Mutating an antibody Fv against a winged helix protein

The target was a winged helix-turn-helix domain-containing protein from Methanobrevibacter, or possibly one domain of it. Its site was largely helical and mixed hydrophobic side chains with charged ones.

Target sequence: MANKIQKKAKKCIKKIRLNKLINRHQQKADVLKKLFFIRFLYNGKTVDEAVELMEIALSTGHRWLDEWNEGGYENLYPKIQKWWA

Starting Fv: VH: QVQLVQSGAEVKKPGSSVKVSCKASGGTSEFTIDGWVRQAPGQGLEWVGSVVSFIDFDNYARKFQGRVTITADKSSNIAYMELTSLRFEDTAVYYCARWYFGFGPPGSGSGGGDMVVWGQGTTVTVSS VL: QSALTQPPSASGSPGQSVTISCTGTYNDGRRYLFVSWYQQHAGKVPKLMIFEDSNRASGVPDRFSGSKSGNTASLTVSGLQAEDEADYYCSSLDIKNLHWVFGGGTKLTVL

Predicted complex (target, then binder):
């Protein structure tokens, strides 16, 4: 998977660093949201029901389920972080 | 048989800080959310913040943002809540609570459903 | 504003059913999700009774039931017993902000 948003923003060093911190925090929040989504499915919700409850697009829900089925919890992390770590 | 044991009662002056610890024993620290909830005398429960140590994520109620820091040490299985710039209205019992984030089907013994364990509470009294 | 509203009190006689409501709206109109219910006896720590709207926690009698319709969640206690006298709190997750919120609590009195 190529990440189209792998770029070094050059606008302002302090602003760029702040934006990176915000993005990392949001990525962690997204992992937690994915875990809640998967738990809805284990509790008997359909993908359609779970995406409605989570207020996400149906395609996003199917992508999160695919990520889980292919590699479990470890596969929910953004690939960008694994690559740059 | 997970137990959460909190540090002892504190008496603090306005403007100072308090740091309450919460040690978990008898269980795993994997897939846990460690939350902090307070209860002022005669009042209801109020969420302060949480830390999700397995993803290094922390979040706080807006009213405490800037004054509270919640951390967890995965190696010692201890979580901490530090509240600064204490006011008289911060007098409360502070509870830690741990949510075990189950992934299996509900009722499957080791995998499904939520389990919430509460600490015994730590009384923080802010008094001049 | 992310408050969950509960009646401050509720009461019933032994054997009756009592329903405690928990109603809330997000400032942006989103619903509260993942409603849980906690029981707290005087001087005791809270105990989880219901999670994810309607699932009973381990060891909770089936006379406690949870439901949710629209922006209102309900805890129903049927076959009311003296030991059910306690404070009851709903709690919910604002999934957008990952903030947990508690309702103001309901003191349930058994007459």
């Amino acid at each position: 998977m190529a990440n189209k948003i792998q770029k070094k923003a050059k606008k302002c060093i302090k602003k760029i660093r702040l934006n990176k911190l915000i993005n990392r925090h949001q990525q962690k929040a997204d992992v937690l949201k994915k875990l809640f989504f998967i738990r809805f499915l284990y509790n008997g919700k359909t993908v359609d029901e779970a995406v409605e409850l989570m207020e996400i697009a149906l395609s996003t829900g199917h992508r999160w389920l695919d990520e889980w089925n292919e590699g479990g919890y470890e596969n929910l992390y953004p690939k960008i972080q694994k690559w740059w770590a | 048989q997970v137990q959460l044991v909190q540090s002892g009662a504190e008496v603090k002056k306005p403007g100072s800080s308090v740091k309450v610890s919460c040690k978990a024993s008898g269980g795993t620290s994997e897939f846990t959310i460690d939350g902090w909830v307070r209860q002022a005398p005669g009042q209801g429960l109020e969420w302060v913040g949480s830390v999700v140590s397995f993803i290094d994520f922390d979040n706080y109620a807006r009213k405490f943002q800037g004054r509270v820091t919640i951390t967890a040490d995965k190696s010692s299985n201890i979580a901490y809540m530090e509240l600064t710039s204490l006011r008289f209205e911060d007098t409360a019992v502070y509870y830690c609570a741990r949510w075990y984030f189950g992934f299996g089907p509900p009722g499957s013994g080791s995998g499904g459903g939520d389990m919430v364990v509460w600490g015994q509470g730590t009384t923080v009294t802010v008094s001049s | 504003q992310s408050a969950l509203t509960q009646p401050p009190s509720a009461s019933g006689s032994p054997g009756q059913s009592v329903t405690i409501s928990c109603t809330g709206t997000y400032n942006d109109g989103r619903r509260y999700l993942f409603v849980s219910w906690y029981q707290q006896h005087a001087g005791k720590v809270p105990k989880l009774m219901i999670f994810e709207d309607s699932n009973r926690a381990s060891g909770v009698p089936d006379r406690f039931s949870g439901s949710k319709s629209g922006n209102t969640a309900s805890l129903t206690v049927s076959g009311l017993q003296a030991e059910d006298e306690a404070d009851y709190y709903c709690s919910s997750l604002d999934i957008k902000n990952l903030h947990w919120v508690f309702g103001g609590g309901t003191k349930l009195t058994v007459l």

Binder residues are marked HC (heavy chain) or LC (light chain), and unmarked residues belong to the target. Numbering runs sequentially along each chain, not by an antibody scheme. All structures and binding outcomes here were computed, and none was measured.

The first mutant was LC Leu33→Val, in CDR-L1, where the leucine lay against target Leu53. According to the prediction, it held the target far better than the starting design, and it became the running best. The valine touched both Leu53 and Phe40, and the pose shifted, bringing LC Phe34 against Arg39 and both LC Ile95 and LC Trp100 against Phe36. The shorter side chain probably let the light chain settle more snugly.

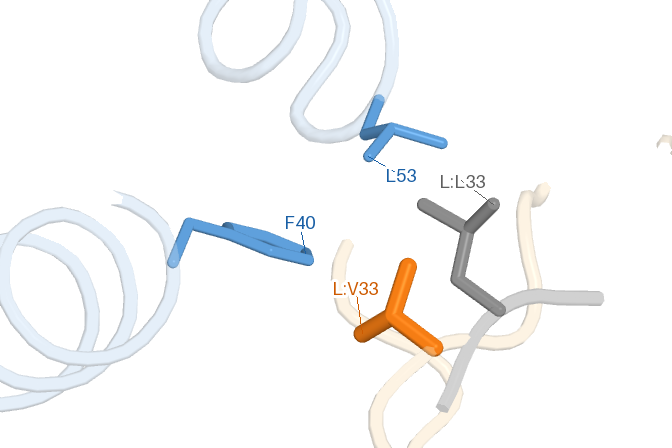
LC Leu33→Val is shown with the old side chain gray, the new one orange, and target Phe40 and Leu53 blue. These views use one predicted model apiece and draw its polar contacts as dashes; the text goes by what most predictions agree on, which may be fewer bonds.

HC Gly104→Phe + LC Val33→Met + LC Leu98→Phe replaced a glycine whose backbone hydrogen-bonded to Arg39, the new valine, and a leucine touching Ala29, Leu32 and Lys33. The computed call was far worse. HC Phe104 reached Tyr42, LC Met33 moved to Met54, and LC Phe98 kept the leucine's partners. Three larger side chains may have crowded the interface, though none could be blamed individually.

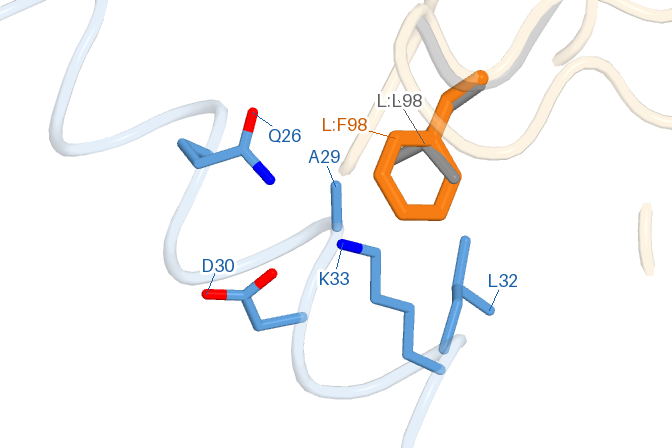
LC Leu98→Phe is shown near target Ala29, Leu32 and Lys33, with the old binder laid onto the new pose.

In HC Ile55→Gly + HC Asp56→Asn + LC Val33→Ile, the old isoleucine had touched Leu32, Tyr77 and Trp83, the aspartate Lys28 and Trp83, and the valine Phe40 and Leu53. Applied to the running best, the set was predicted to disfavor binding strongly. No reliable pose emerged, so the loss of hydrophobic packing in CDR-H2 remained only a possible cause.

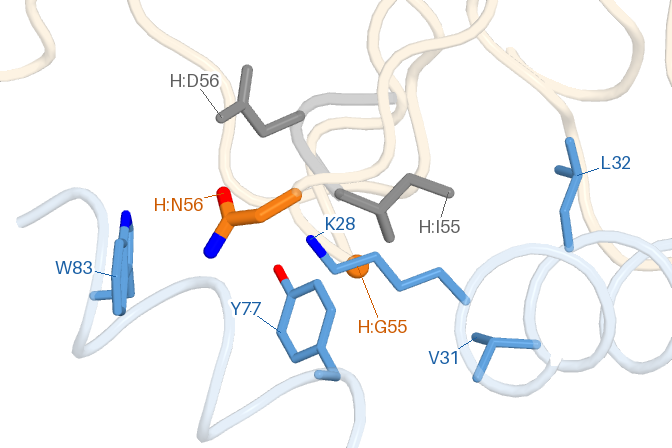
HC Ile55→Gly + HC Asp56→Asn is shown near target Lys28, Leu32, Tyr77 and Trp83.

HC Val52→Thr + HC Gly102→Asn + LC Val33→Leu changed two residues that grazed Leu32 and Arg39, respectively, and the valine on Phe40 and Leu53. Predicted affinity was reduced. Each replacement kept the same partners, although HC Phe101 left Arg39. Undoing the earlier valine substitution was a plausible contributor.

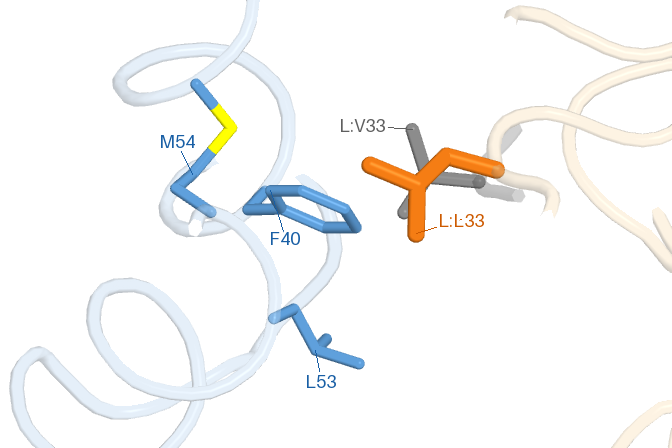
LC Val33→Leu is shown beside target Phe40, Leu53 and Met54.

HC Ile55→Phe + LC Leu98→Phe enlarged two neighbors of Leu32, the first also touching Tyr77 and Trp83, the second Ala29 and Lys33. Modelled affinity went down sharply. Both rings still reached Leu32, but the pose shifted, separating HC Phe31 from Tyr73, HC Phe101 from Leu35 and HC Phe103 from Trp68. The original pose apparently could not accommodate both rings.

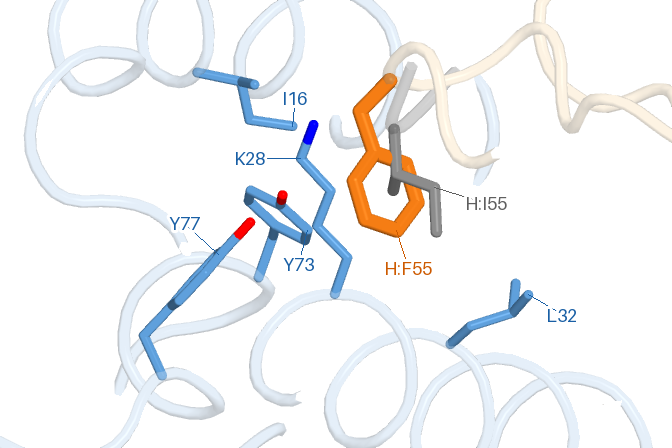
HC Ile55→Phe is shown near target Lys28, Leu32 and Tyr77, with the old binder laid onto the new pose.

HC Phe101→Leu + HC Met115→Leu altered CDR-H3, where the phenylalanine rested on Leu35, Phe36 and Arg39 and the methionine had no lasting target contact. This mutant was predicted to engage the target more tightly than the running best, and both mutations were carried forward. HC Leu101 touched only Phe36, while HC Phe103 gained Ile38 and Arg39. Removing one ring may have let its neighbor sit deeper, although the two mutations were not separated.

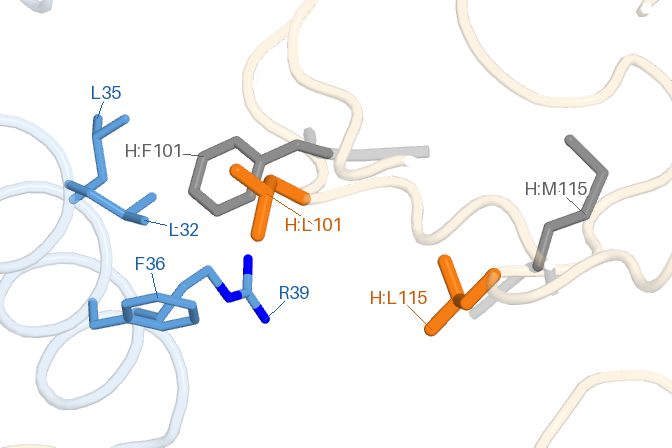
HC Phe101→Leu + HC Met115→Leu is shown with target Leu35, Phe36 and Arg39.

LC Phe34→Met removed a ring that lay against Phe36, Arg39 and Phe40. According to the prediction, the binder became worse at holding the target. Methionine kept both aromatic partners but lost Arg39, and LC Val33 slipped off Phe40. A flexible chain probably filled this space less well than the phenyl ring.

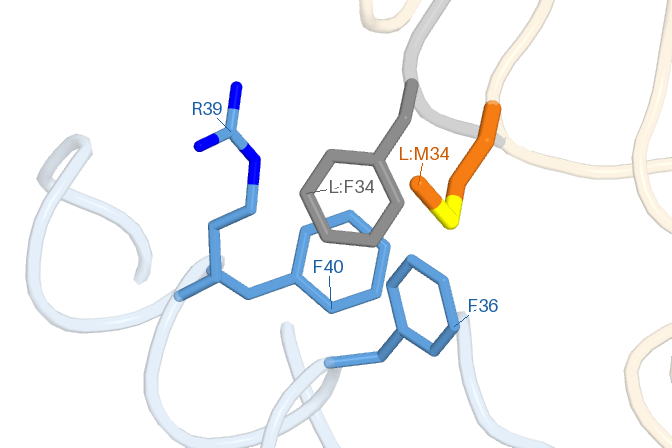
LC Phe34→Met is shown among target Phe36, Arg39 and Phe40.

HC Trp99→Tyr + LC Phe34→Met removed the same ring along with a tryptophan that made no consistent target contact. The computed call was worse. HC Tyr99 reached Phe36, but LC Met34 again missed Arg39, suggesting that the added contact could not make up for the lost ring.

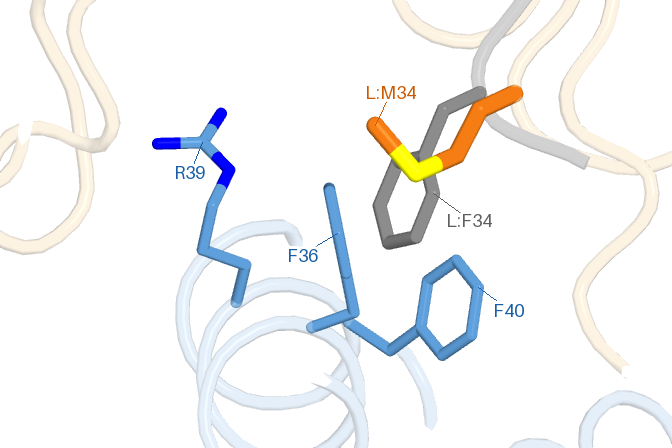
LC Phe34→Met is shown with target Phe36, Arg39 and Phe40.

HC Trp99→Tyr then replaced that tryptophan alone. Applied to the running best, it was about binding-neutral in the prediction and was not kept. HC Tyr99 and HC Ile33 both gained Phe36, and the HC Leu101 backbone bonded to Arg39, so extra contacts did not ensure a gain. The result also pointed to methionine as the preceding mutant's liability.

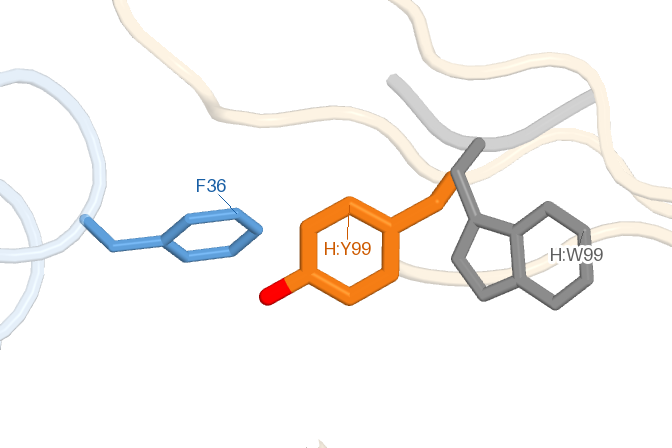
HC Trp99→Tyr is shown beside target Phe36.

HC Val116→Glu + LC Val33→Leu exchanged one valine with no stable target contact and another that touched Phe40 and Leu53. Expected affinity was reduced. The glutamate found no partner, the leucine touched only Leu53, and LC Phe34 lost Arg39. This partly reversed the first mutant's contact gains, though the glutamate may also have mattered.

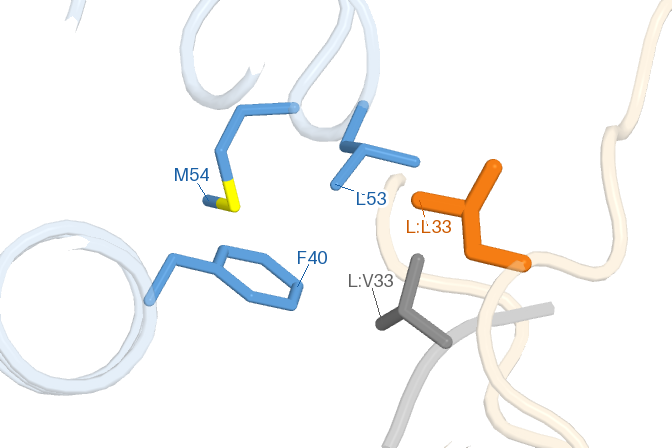
LC Val33→Leu is shown near target Phe40, Leu53 and Met54.

HC Trp99→Tyr + HC Asp114→Asn + LC Arg30→Glu changed three residues without persistent target contacts in the running best. Predicted affinity went up, and all three were carried forward. The tyrosine again met Phe36 and HC Ile55 gained Lys28, while the other two new residues had no regular partner. Since tyrosine alone had been neutral, one or both charge changes probably contributed. A more negative binder might suit this lysine-rich target, but the contacts did not settle the reason.

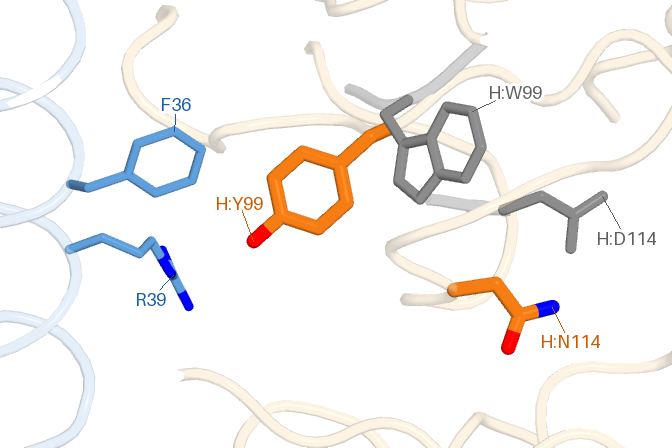
HC Trp99→Tyr + HC Asp114→Asn is shown with target Phe36 and Arg39.

HC Gly102→Thr + LC Val33→Asp replaced a glycine that now brushed Tyr42 and the valine on Phe40 and Leu53. The mutant was modelled as engaging the target far less tightly than the running best. The threonine grazed Arg39, and the aspartate formed a salt bridge with that arginine, keeping Phe40 but leaving Leu53. Placing a charge in a hydrophobic patch may have cost more than the bridge repaid.

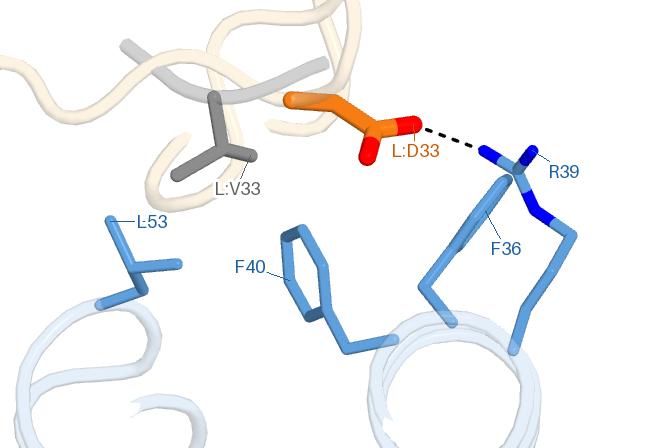
LC Val33→Asp is shown near target Arg39, Phe40 and Leu53.

HC Phe31→Lys + HC Asp56→Met + LC Arg31→Tyr replaced a ring on Tyr73, an aspartate salt-bridged to Lys28, and an arginine that bonded to Glu55 and the Leu53 backbone. The prediction made this binder far worse at holding the target, and its placement was uncertain. Giving up two charge pairs and an aromatic contact together was a likely cause.

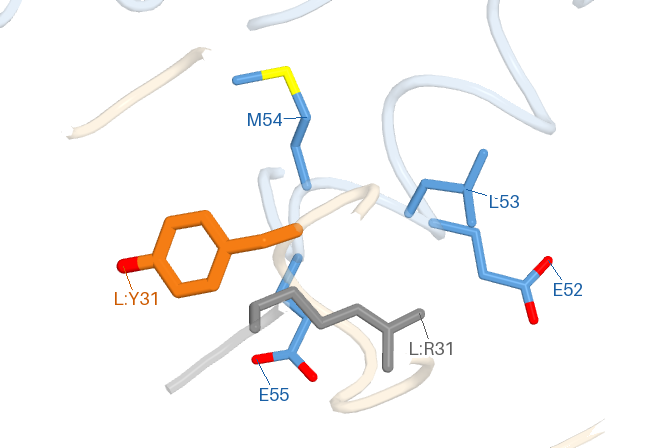
LC Arg31→Tyr is shown near target Leu53 and Glu55, with the mutant laid onto the earlier design's pose.

LC Leu98→Pro changed the CDR-L3 leucine lying on Ala29, Leu32 and Lys33. The computed call was far worse. Proline lost Leu32, and hydrogen bonds from HC Phe54 to Tyr73 and from LC Arg31 to Leu53 disappeared. Its short reach and constrained backbone probably disturbed the fit beyond its own loop.

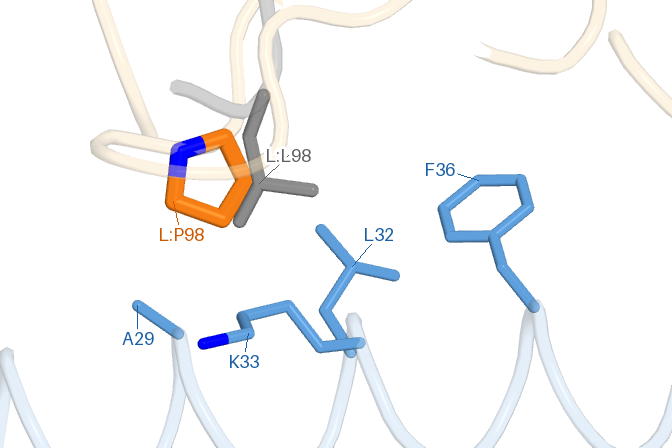
LC Leu98→Pro is shown beside target Ala29, Leu32 and Lys33.

HC Phe31→Trp enlarged the CDR-H1 ring resting on Tyr73. Applied to the running best, it was predicted to be roughly binding-neutral and was not retained. Tryptophan kept the same partner, suggesting that either aromatic side chain could serve there.

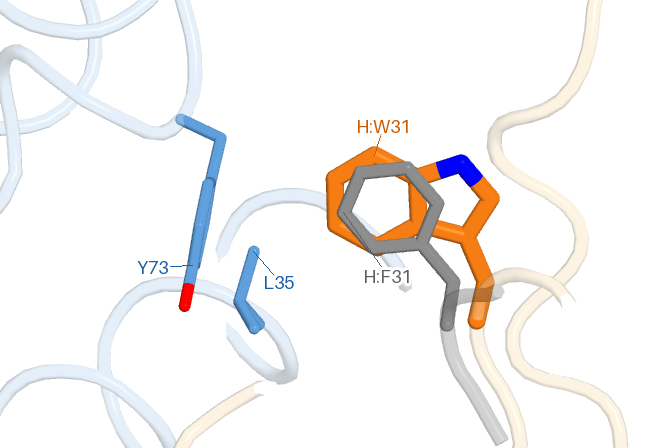
HC Phe31→Trp is shown with target Leu35 and Tyr73.

LC Ile95→Tyr replaced a side chain touching Phe36 and Met54. Predicted affinity was greatly reduced. Tyrosine met Lys33 and Met54 and hydrogen-bonded to the latter's backbone, but it left Phe36, and LC Arg31 came away from Leu53. The new bond apparently did not offset the disrupted packing.

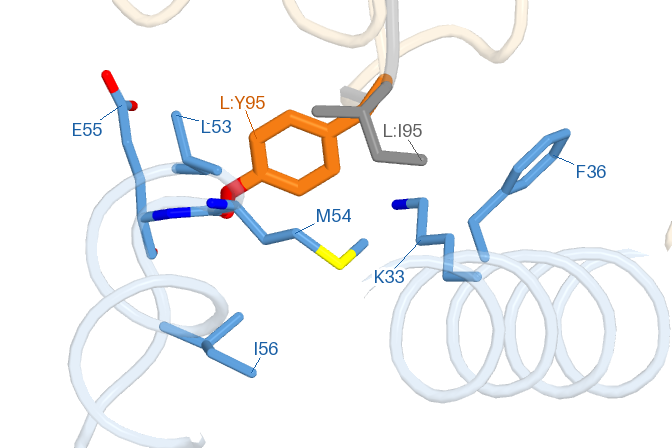
LC Ile95→Tyr is shown near target Lys33, Phe36, Leu53 and Met54.

HC Leu101→Phe + HC Phe103→Arg + LC Phe34→Trp changed the leucine contacting Phe36 and Arg39, a ring nestled among Leu35, Ile38, Arg39, Tyr42 and Trp68, and the ring on Phe36, Arg39 and Phe40. Modelled affinity went down steeply. HC Phe101 touched Leu35 and Phe36, and LC Trp34 kept its predecessor's partners, but HC Arg103 made no lasting contact. Emptying that largely hydrophobic pocket was probably the main cost, though no mutant isolated it.

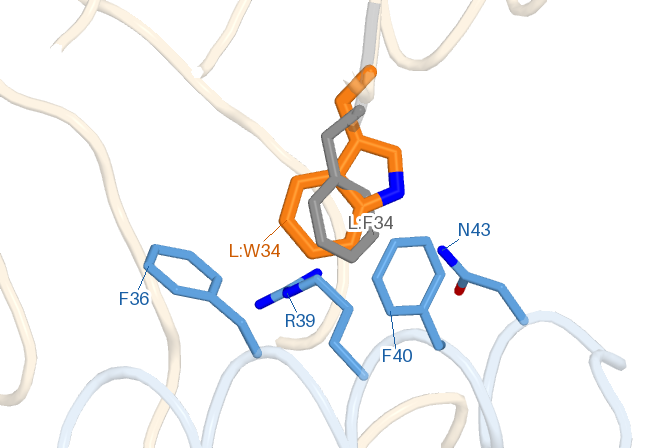
LC Phe34→Trp is shown near target Phe36, Arg39, Phe40 and Asn43.

LC Phe34→Ile + LC Ile95→Phe + LC Lys96→Arg changed the ring on Phe36, Arg39 and Phe40, the isoleucine on Phe36 and Met54, and a lysine bonded to Lys33, Met54 and Glu55. This mutant was predicted to engage the target less tightly than the running best. LC Ile34 kept only Phe40, LC Phe95 added Phe40 and a backbone bond to Lys33, and LC Arg96 merely grazed Lys33 and Glu55. The losses, including the lysine's salt bridge to Glu55, probably outweighed the additions.

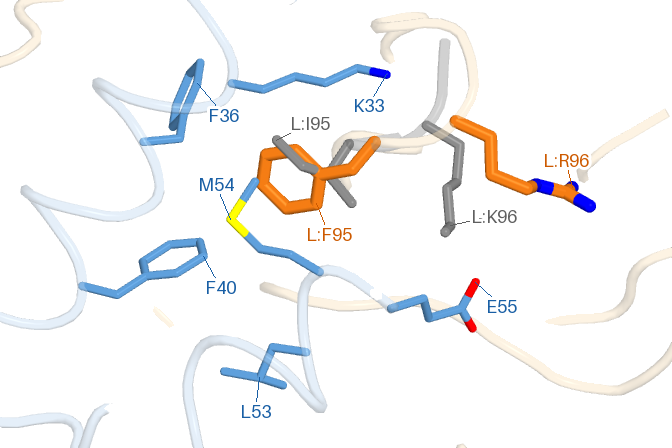
LC Ile95→Phe + LC Lys96→Arg is shown near target Lys33, Phe36, Phe40, Met54 and Glu55.

The overall best design carried HC Trp99→Tyr + HC Phe101→Leu + HC Asp114→Asn + HC Met115→Leu + LC Arg30→Glu + LC Leu33→Val. It was predicted to bind far better than the starting Fv, and its interface was modelled with confidence.

Final Fv: VH: QVQLVQSGAEVKKPGSSVKVSCKASGGTSEFTIDGWVRQAPGQGLEWVGSVVSFIDFDNYARKFQGRVTITADKSSNIAYMELTSLRFEDTAVYYCARYYLGFGPPGSGSGGGNLVVWGQGTTVTVSS VL: QSALTQPPSASGSPGQSVTISCTGTYNDGERYVFVSWYQQHAGKVPKLMIFEDSNRASGVPDRFSGSKSGNTASLTVSGLQAEDEADYYCSSLDIKNLHWVFGGGTKLTVL

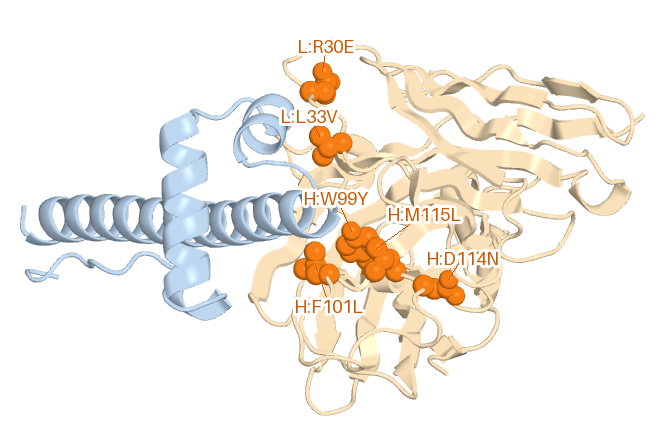
The whole final complex is shown with the target pale blue, the binder pale orange, and side chains that differ from the start as orange spheres.

The predictions favored a closely fitted hydrophobic center: HC Phe103 in the pocket by Leu35, Tyr42 and Trp68, and LC Phe34 across Phe36, Arg39 and Phe40. Around these they favored aliphatic side chains, with LC Val33 on Phe40 and Leu53, HC Leu101 and LC Ile95 on Phe36, and HC Ile55 and LC Leu98 on Leu32. Either phenylalanine or tryptophan served at HC position 31. The best design also paired HC Asp56 with Lys28, LC Glu52 with Arg39, and LC Arg31 and LC Lys96 with Glu55. The predictions disfavored bulk or charge at LC position 33, rings or proline at the aliphatic positions, replacement of either central phenylalanine, and loss of the pairs with Lys28 and Glu55, although much of that evidence came from mutations made together.